Biochemist: The target is a DUF86 domain-containing protein from Paenibacillaceae.

Target sequence: MKKIDVNKTLEEIDGEVWDDPGKTTKLIRTCHELRKVPLKDLTADNLRLMIGQKLNLEHLVPLALGILAKDPFVETQFYRGDLLAYVLKNTNEEFWNQHHDLYLELDEVMSVVKQTFEELSPLLNHFNPYQIE

Starting nanobody, numbered sequentially: QVQLVESGGGLVQPGGSLRLSCAASGFIYSINIMGWYRQAPGKQRELVARFADNGGIYYADSVKGRFTISGDNAKNTVYLQMNSLKPEDTAVYYCNALEVLEGNYYVWERYWGQGTQVTVSS

Structural biologist: Every structure and binding outcome here is computed, not measured.

Biochemist: What does G103D, in the binder's CDR3 loop, do?

Structural biologist: It is predicted to weaken binding sharply. Gly103 only grazes the target's Val6, yet with aspartate the nanobody cannot be placed reliably. The loop may need glycine's small size or backbone freedom. The starting design remains the incumbent, the best so far and the base for further edits.

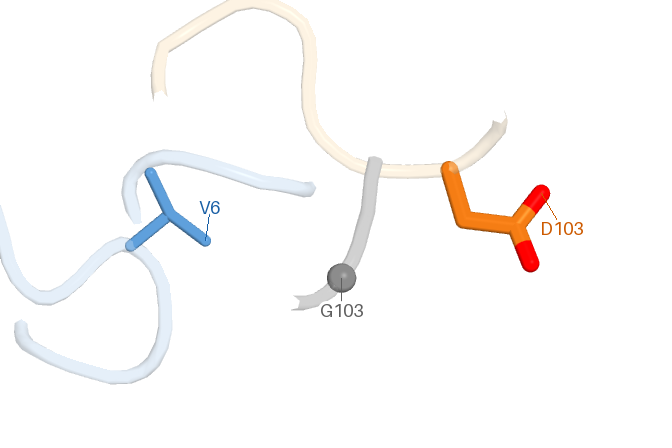
G103D laid onto the incumbent's pose, with the old residue gray, the new one orange and target Val6 blue. Here and below, any dashes link polar atoms that lie close in one sampled model; the text counts only contacts that most of the models share.

Biochemist: And N104Q, next door?

Structural biologist: Predicted affinity falls steeply, so it is dropped. Asn104 brushes target Ile4 and Val6, while the mutant has no dependable pose. Glutamine is the same amide with an extra methylene, and such faint contacts don't explain the loss.

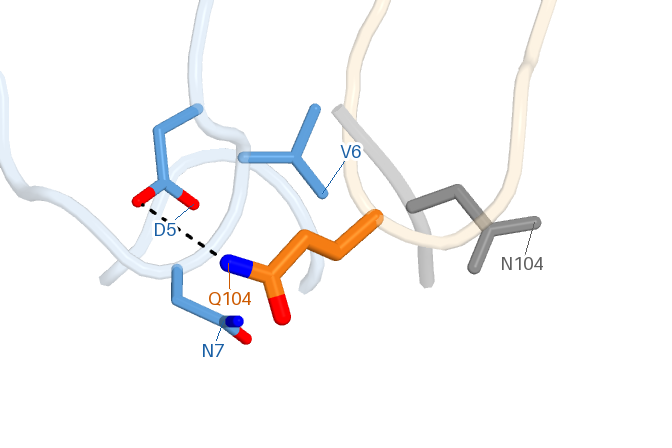
N104Q with target Asp5, Val6 and Asn7.

Biochemist: What about G103P with Y106F, both in CDR3?

Structural biologist: The pair is predicted to weaken binding greatly, and no convincing complex forms. Proline restricts the backbone near target Val6, and phenylalanine removes the hydroxyl from a ring that lay against target Met1 and Lys3. Either could be responsible, and neither is kept.

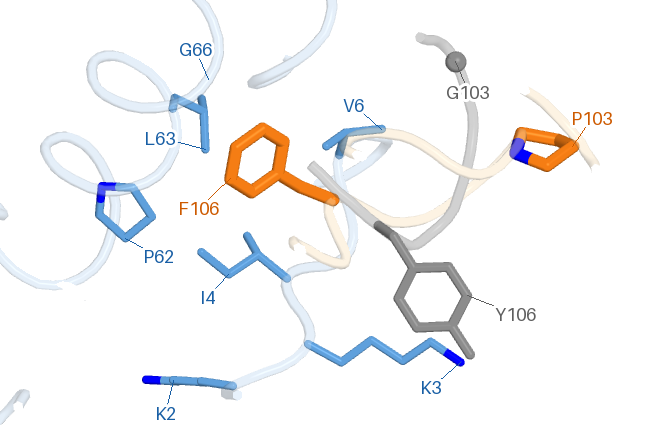
G103P and Y106F with target residues including Lys3, Val6 and Leu63.

Biochemist: How does V100P, earlier in that loop, fare?

Structural biologist: Predicted affinity falls far below the incumbent's. Val100 rests against Gly66 and Lys70 on a target helix, whereas the mutant's placement is uncertain. Proline lacks a backbone NH and may distort this stretch, so valine stays.

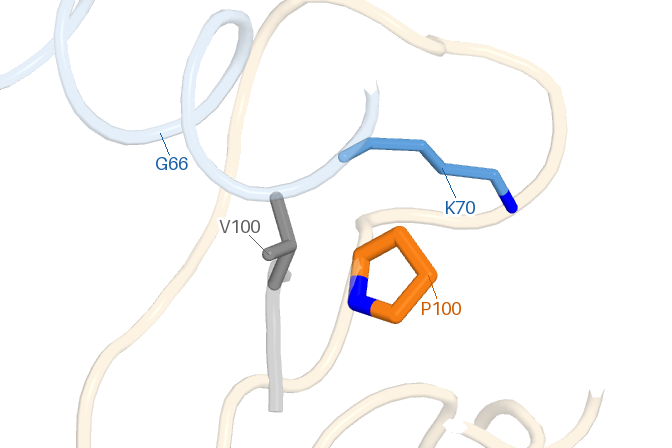
V100P with target Gly66 and Lys70.

Biochemist: Suppose CDR3 takes Y105W and R110A together?

Structural biologist: That is predicted to weaken binding severely, and the incumbent stands. Tyr105 contacts target Asp5 and shares a backbone hydrogen bond with Ile4, while Arg110 forms salt bridges to target Glu105 and Glu108. The mutant has no trustworthy pose. Losing the positive charge is a plausible cause, though the bulkier tryptophan may contribute.

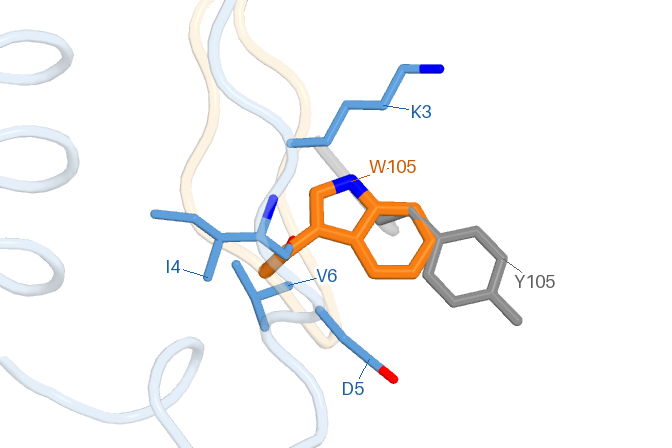
Y105W laid onto the incumbent's pose, with target Lys3, Ile4, Asp5 and Val6.

Biochemist: And R50P in CDR2, with V100L in CDR3?

Structural biologist: Predicted affinity plunges, so both are discarded. Arg50 hydrogen-bonds to the target's Ala69 backbone, lies against Val112 and pairs with Glu108. Proline can replace neither its reach nor its charge, which may be why no clear complex emerges. Leucine's own effect near target Gly66 and Lys70 cannot be separated out.

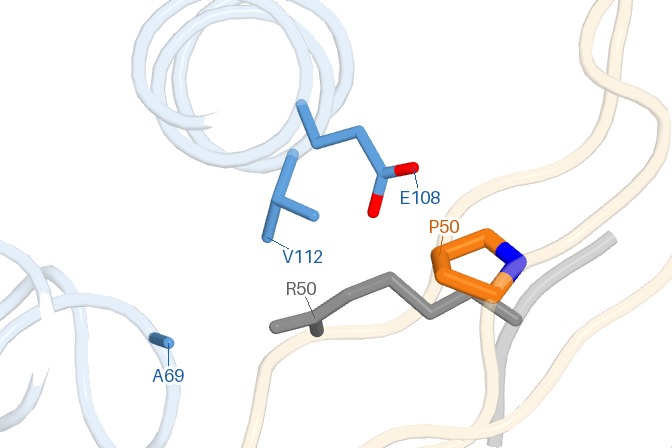
R50P with target Ala69, Glu108 and Val112.

Biochemist: What happens with W108K in CDR3?

Structural biologist: It is predicted to weaken binding drastically. Trp108 nestles against target Lys2, Leu102 and Glu105 and hydrogen-bonds to the Pro62 backbone. The mutant finds no reliable seat, probably because a flexible, charged chain cannot substitute for a broad ring. Tryptophan stays.

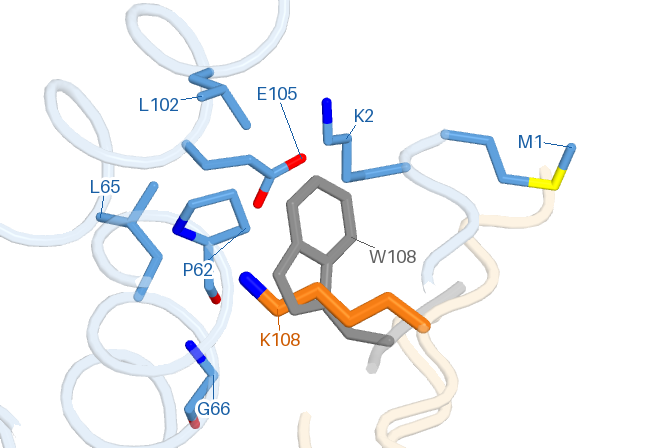
W108K laid onto the incumbent's pose, with target residues including Pro62, Leu102 and Glu105.

Biochemist: How about N54F in CDR2, plus G103S?

Structural biologist: Predicted affinity falls a long way, and neither carries forward. Asn54 hydrogen-bonds to the backbone of target Lys70, which a phenylalanine side chain cannot do, and serine may constrain CDR3 near target Val6. The resulting pose is too uncertain to tell which matters.

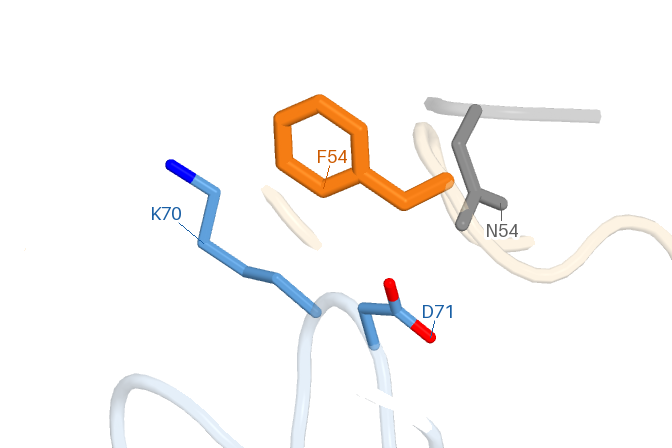
N54F laid onto the incumbent's pose, with target Lys70 and Asp71.

Biochemist: What do V100I and L101Y do in CDR3?

Structural biologist: They are predicted to strengthen binding, making this mutant the incumbent. Ile100 keeps valine's contact with target Lys70, though not Gly66, and neither leucine nor tyrosine at 101 touches the target steadily. Elsewhere, Tyr106 gains target Ile67, Trp108 gains Gly66, and Tyr105 leaves Asp5. The loop seems to settle differently against the helix, but neither edit alone can be credited.

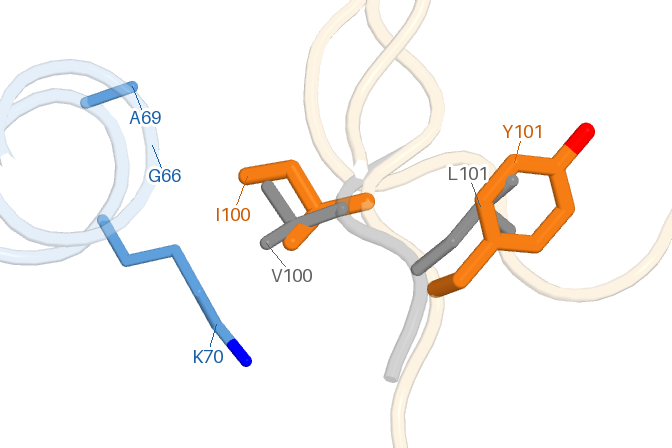
V100I and L101Y with target Gly66, Ala69 and Lys70.

Biochemist: From there, what about I57V in CDR2 with I100N?

Structural biologist: Predicted affinity falls sharply, so both isoleucines stay. Position 57 loses its backbone hydrogen bond to target Gln115, and Asn100 merely skims Gly66 and Lys70. A polar amide probably suits the hydrocarbon stem of that lysine poorly, although the CDR2 edit could matter as much.

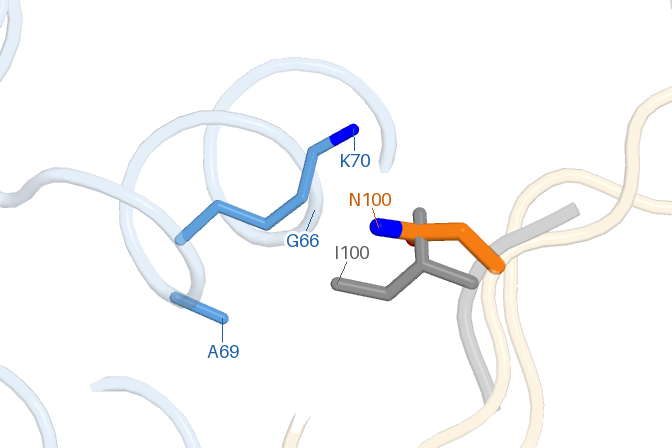
I100N with target Gly66, Ala69 and Lys70.

Biochemist: And Y105G by itself in CDR3?

Structural biologist: Predicted affinity rises greatly, and this becomes the incumbent. Tyr105 was resting on target Val6, whereas glycine only brushes Lys40 and Leu63. The gains are elsewhere: binder Ile100, Glu102 and Tyr106 now meet target Ala69, Lys70 and Gly66, respectively. My inference is that removing the ring, or freeing the backbone, lets neighbouring residues fit the helix more closely.

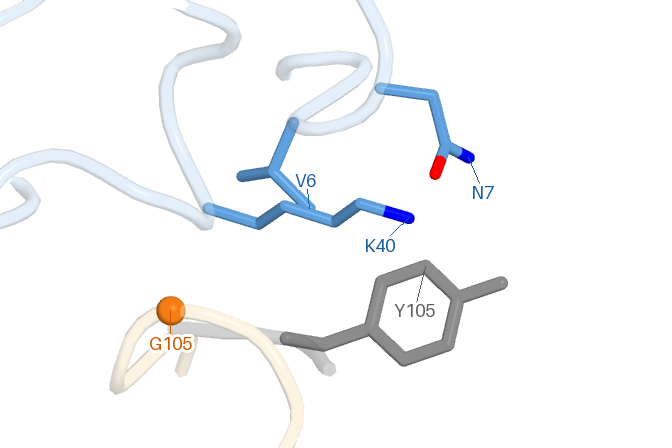
Y105G with target Val6, Asn7 and Lys40.

Biochemist: What about N104L and Y106E, on either side of it?

Structural biologist: Together they are predicted to weaken binding severely, and are set aside. Asn104 hardly reaches target Val6, but Tyr106 now lies across Gly66, Ile67 and Lys70. The mutant cannot be positioned with confidence. Putting a charge on that largely nonpolar patch is my main suspect, though leucine's effect isn't isolated.

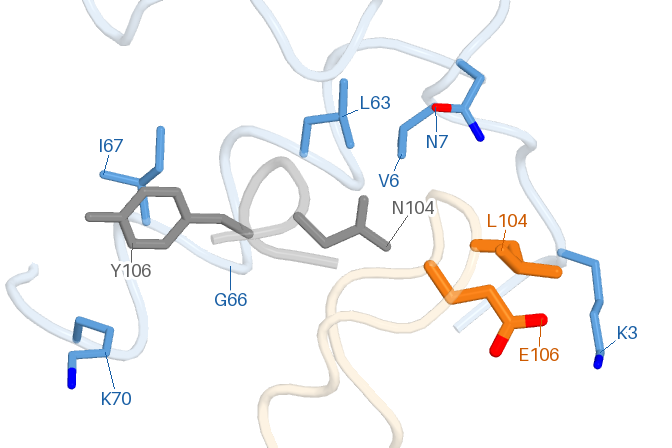
N104L and Y106E laid onto the incumbent's pose, with target residues including Val6, Gly66, Ile67 and Lys70.

Biochemist: Further along CDR3, how do W108N and E109I fare?

Structural biologist: Predicted affinity falls heavily, leaving the incumbent in place. Asn108 still hydrogen-bonds to the target's Pro62 backbone but loses tryptophan's packing against Met1, Gly66, Leu102 and Glu105. Position 109 gives up a faint touch on Met1. Some contacts appear, including a hydrogen bond from binder Asn54 to Lys70, while binder Ile57, Ile100 and Glu102 lose others. This suggests that the Pro62 bond is insufficient without the ring, though E109I may share the blame.

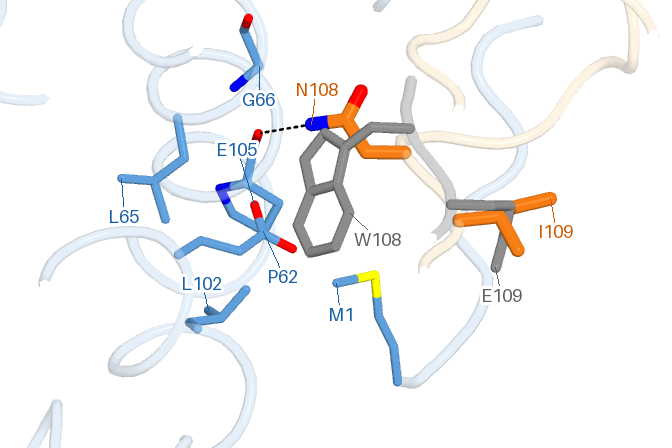
W108N and E109I with target residues including Met1, Pro62, Leu102 and Glu105.

Biochemist: What does G105V do?

Structural biologist: It is predicted to weaken binding greatly, so glycine stays. Valine still grazes target Lys40, but binder Ile100 loses Ala69 and binder Val107 loses Met1. Both valine and tyrosine trail glycine here, which suggests that this position serves the loop's fit more than direct contact.

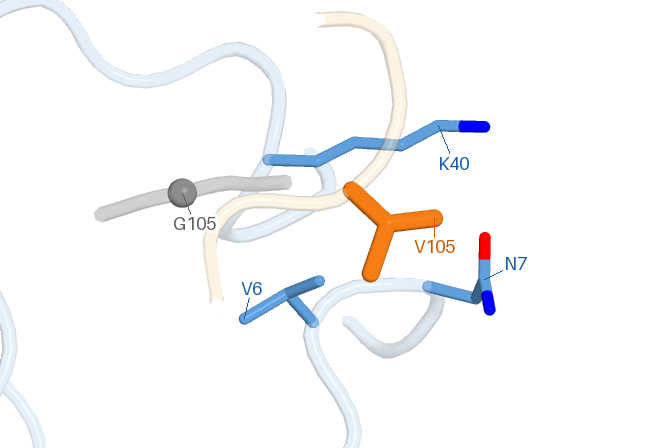
G105V with target Val6, Asn7 and Lys40, the incumbent laid onto the mutant's pose.

Biochemist: And I57L in CDR2 with N104G in CDR3?

Structural biologist: Predicted affinity falls, clearly though less steeply, and neither is adopted. Leu57 preserves the backbone hydrogen bond to target Gln115, and position 104 trades a light touch on Val6 for one on Lys40. However, binder Tyr58, Tyr106 and Val107 lose their packing with Val112, Lys70 and Met1, respectively. Either edit might shift how the loops sit.

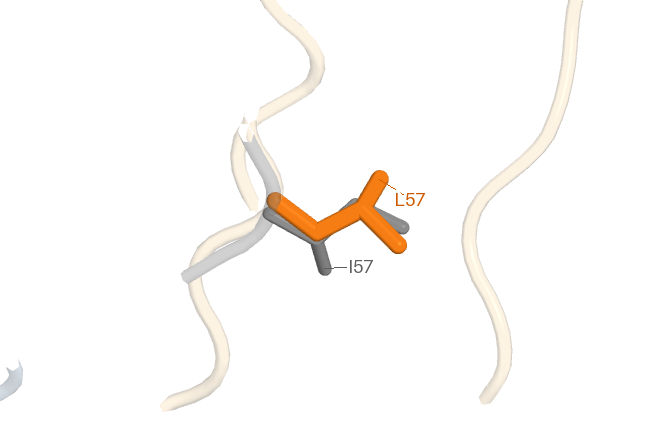
I57L, with no target residue near enough to be drawn.

Biochemist: What comes of Y106S with R110N, both in CDR3?

Structural biologist: They are predicted to weaken binding sharply, so the incumbent is unchanged. Serine removes the ring that covers target Gly66, Ile67 and Lys70, and neutral asparagine cannot make Arg110's salt bridges to target Glu105 and Glu108. The mutant has no credible pose, and either loss, or both, could account for that.

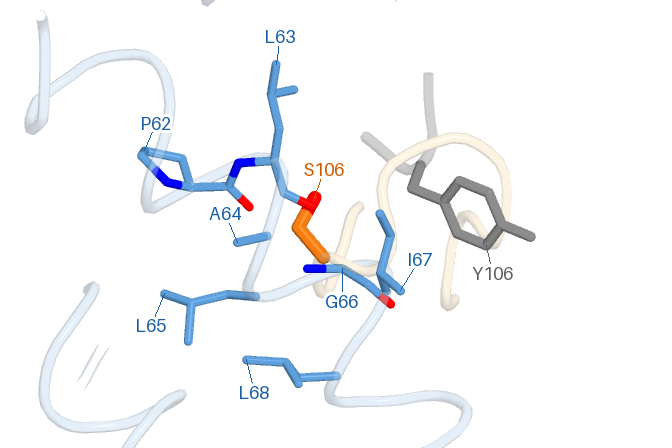
Y106S laid onto the incumbent's pose, with target residues including Leu63, Gly66 and Ile67.

Biochemist: Which design comes out best overall?

Structural biologist: The one carrying V100I, L101Y and Y105G. Its predicted affinity is far above the starting design's, and its interface is modelled with confidence.

Final sequence: QVQLVESGGGLVQPGGSLRLSCAASGFIYSINIMGWYRQAPGKQRELVARFADNGGIYYADSVKGRFTISGDNAKNTVYLQMNSLKPEDTAVYYCNALEIYEGNGYVWERYWGQGTQVTVSS

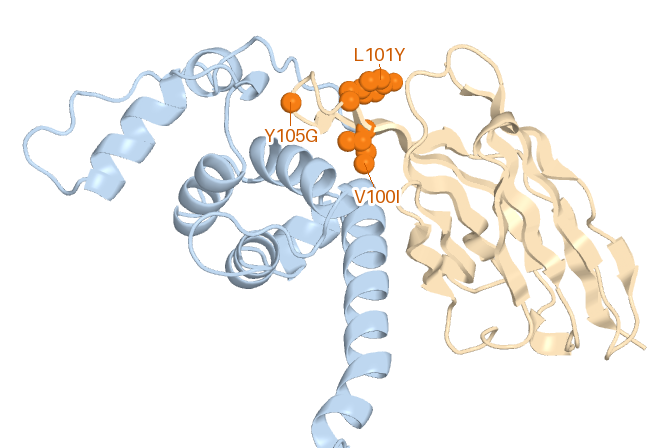
The whole final complex, with the target pale blue, the binder pale orange and the side chains that differ from the start as orange spheres.

Biochemist: So what does this target want from a binder?

Structural biologist: The predictions favor a CDR3 fitted closely to the target's helical stretch from Pro62 to Lys70. That means tryptophan at 108, for broad packing plus a hydrogen bond, tyrosine at 106 over Gly66 and Ile67, and a branched hydrophobe such as isoleucine at 100. Binder Glu102 pairs with target Lys70, Val107 covers Met1 and Val6, and glycine at 105 appears to let them all settle.

They also favor keeping binder Arg50 and Arg110 against the acidic patch formed by target Glu105 and Glu108. Binder Tyr37 hydrogen-bonds to Glu108, Tyr58 lies along Ser111 and Val112, and the backbones of Ile57 and Tyr59 hold Gln115, though no mutant isolates these contributions.

The predictions argue against proline at 100, aspartate at 103, glutamine at 104, valine or tyrosine at 105, and lysine at 108. Paired edits caution, less directly, against removing either arginine or the ring at 106. Even loop positions that hardly touch the target can change predicted binding greatly.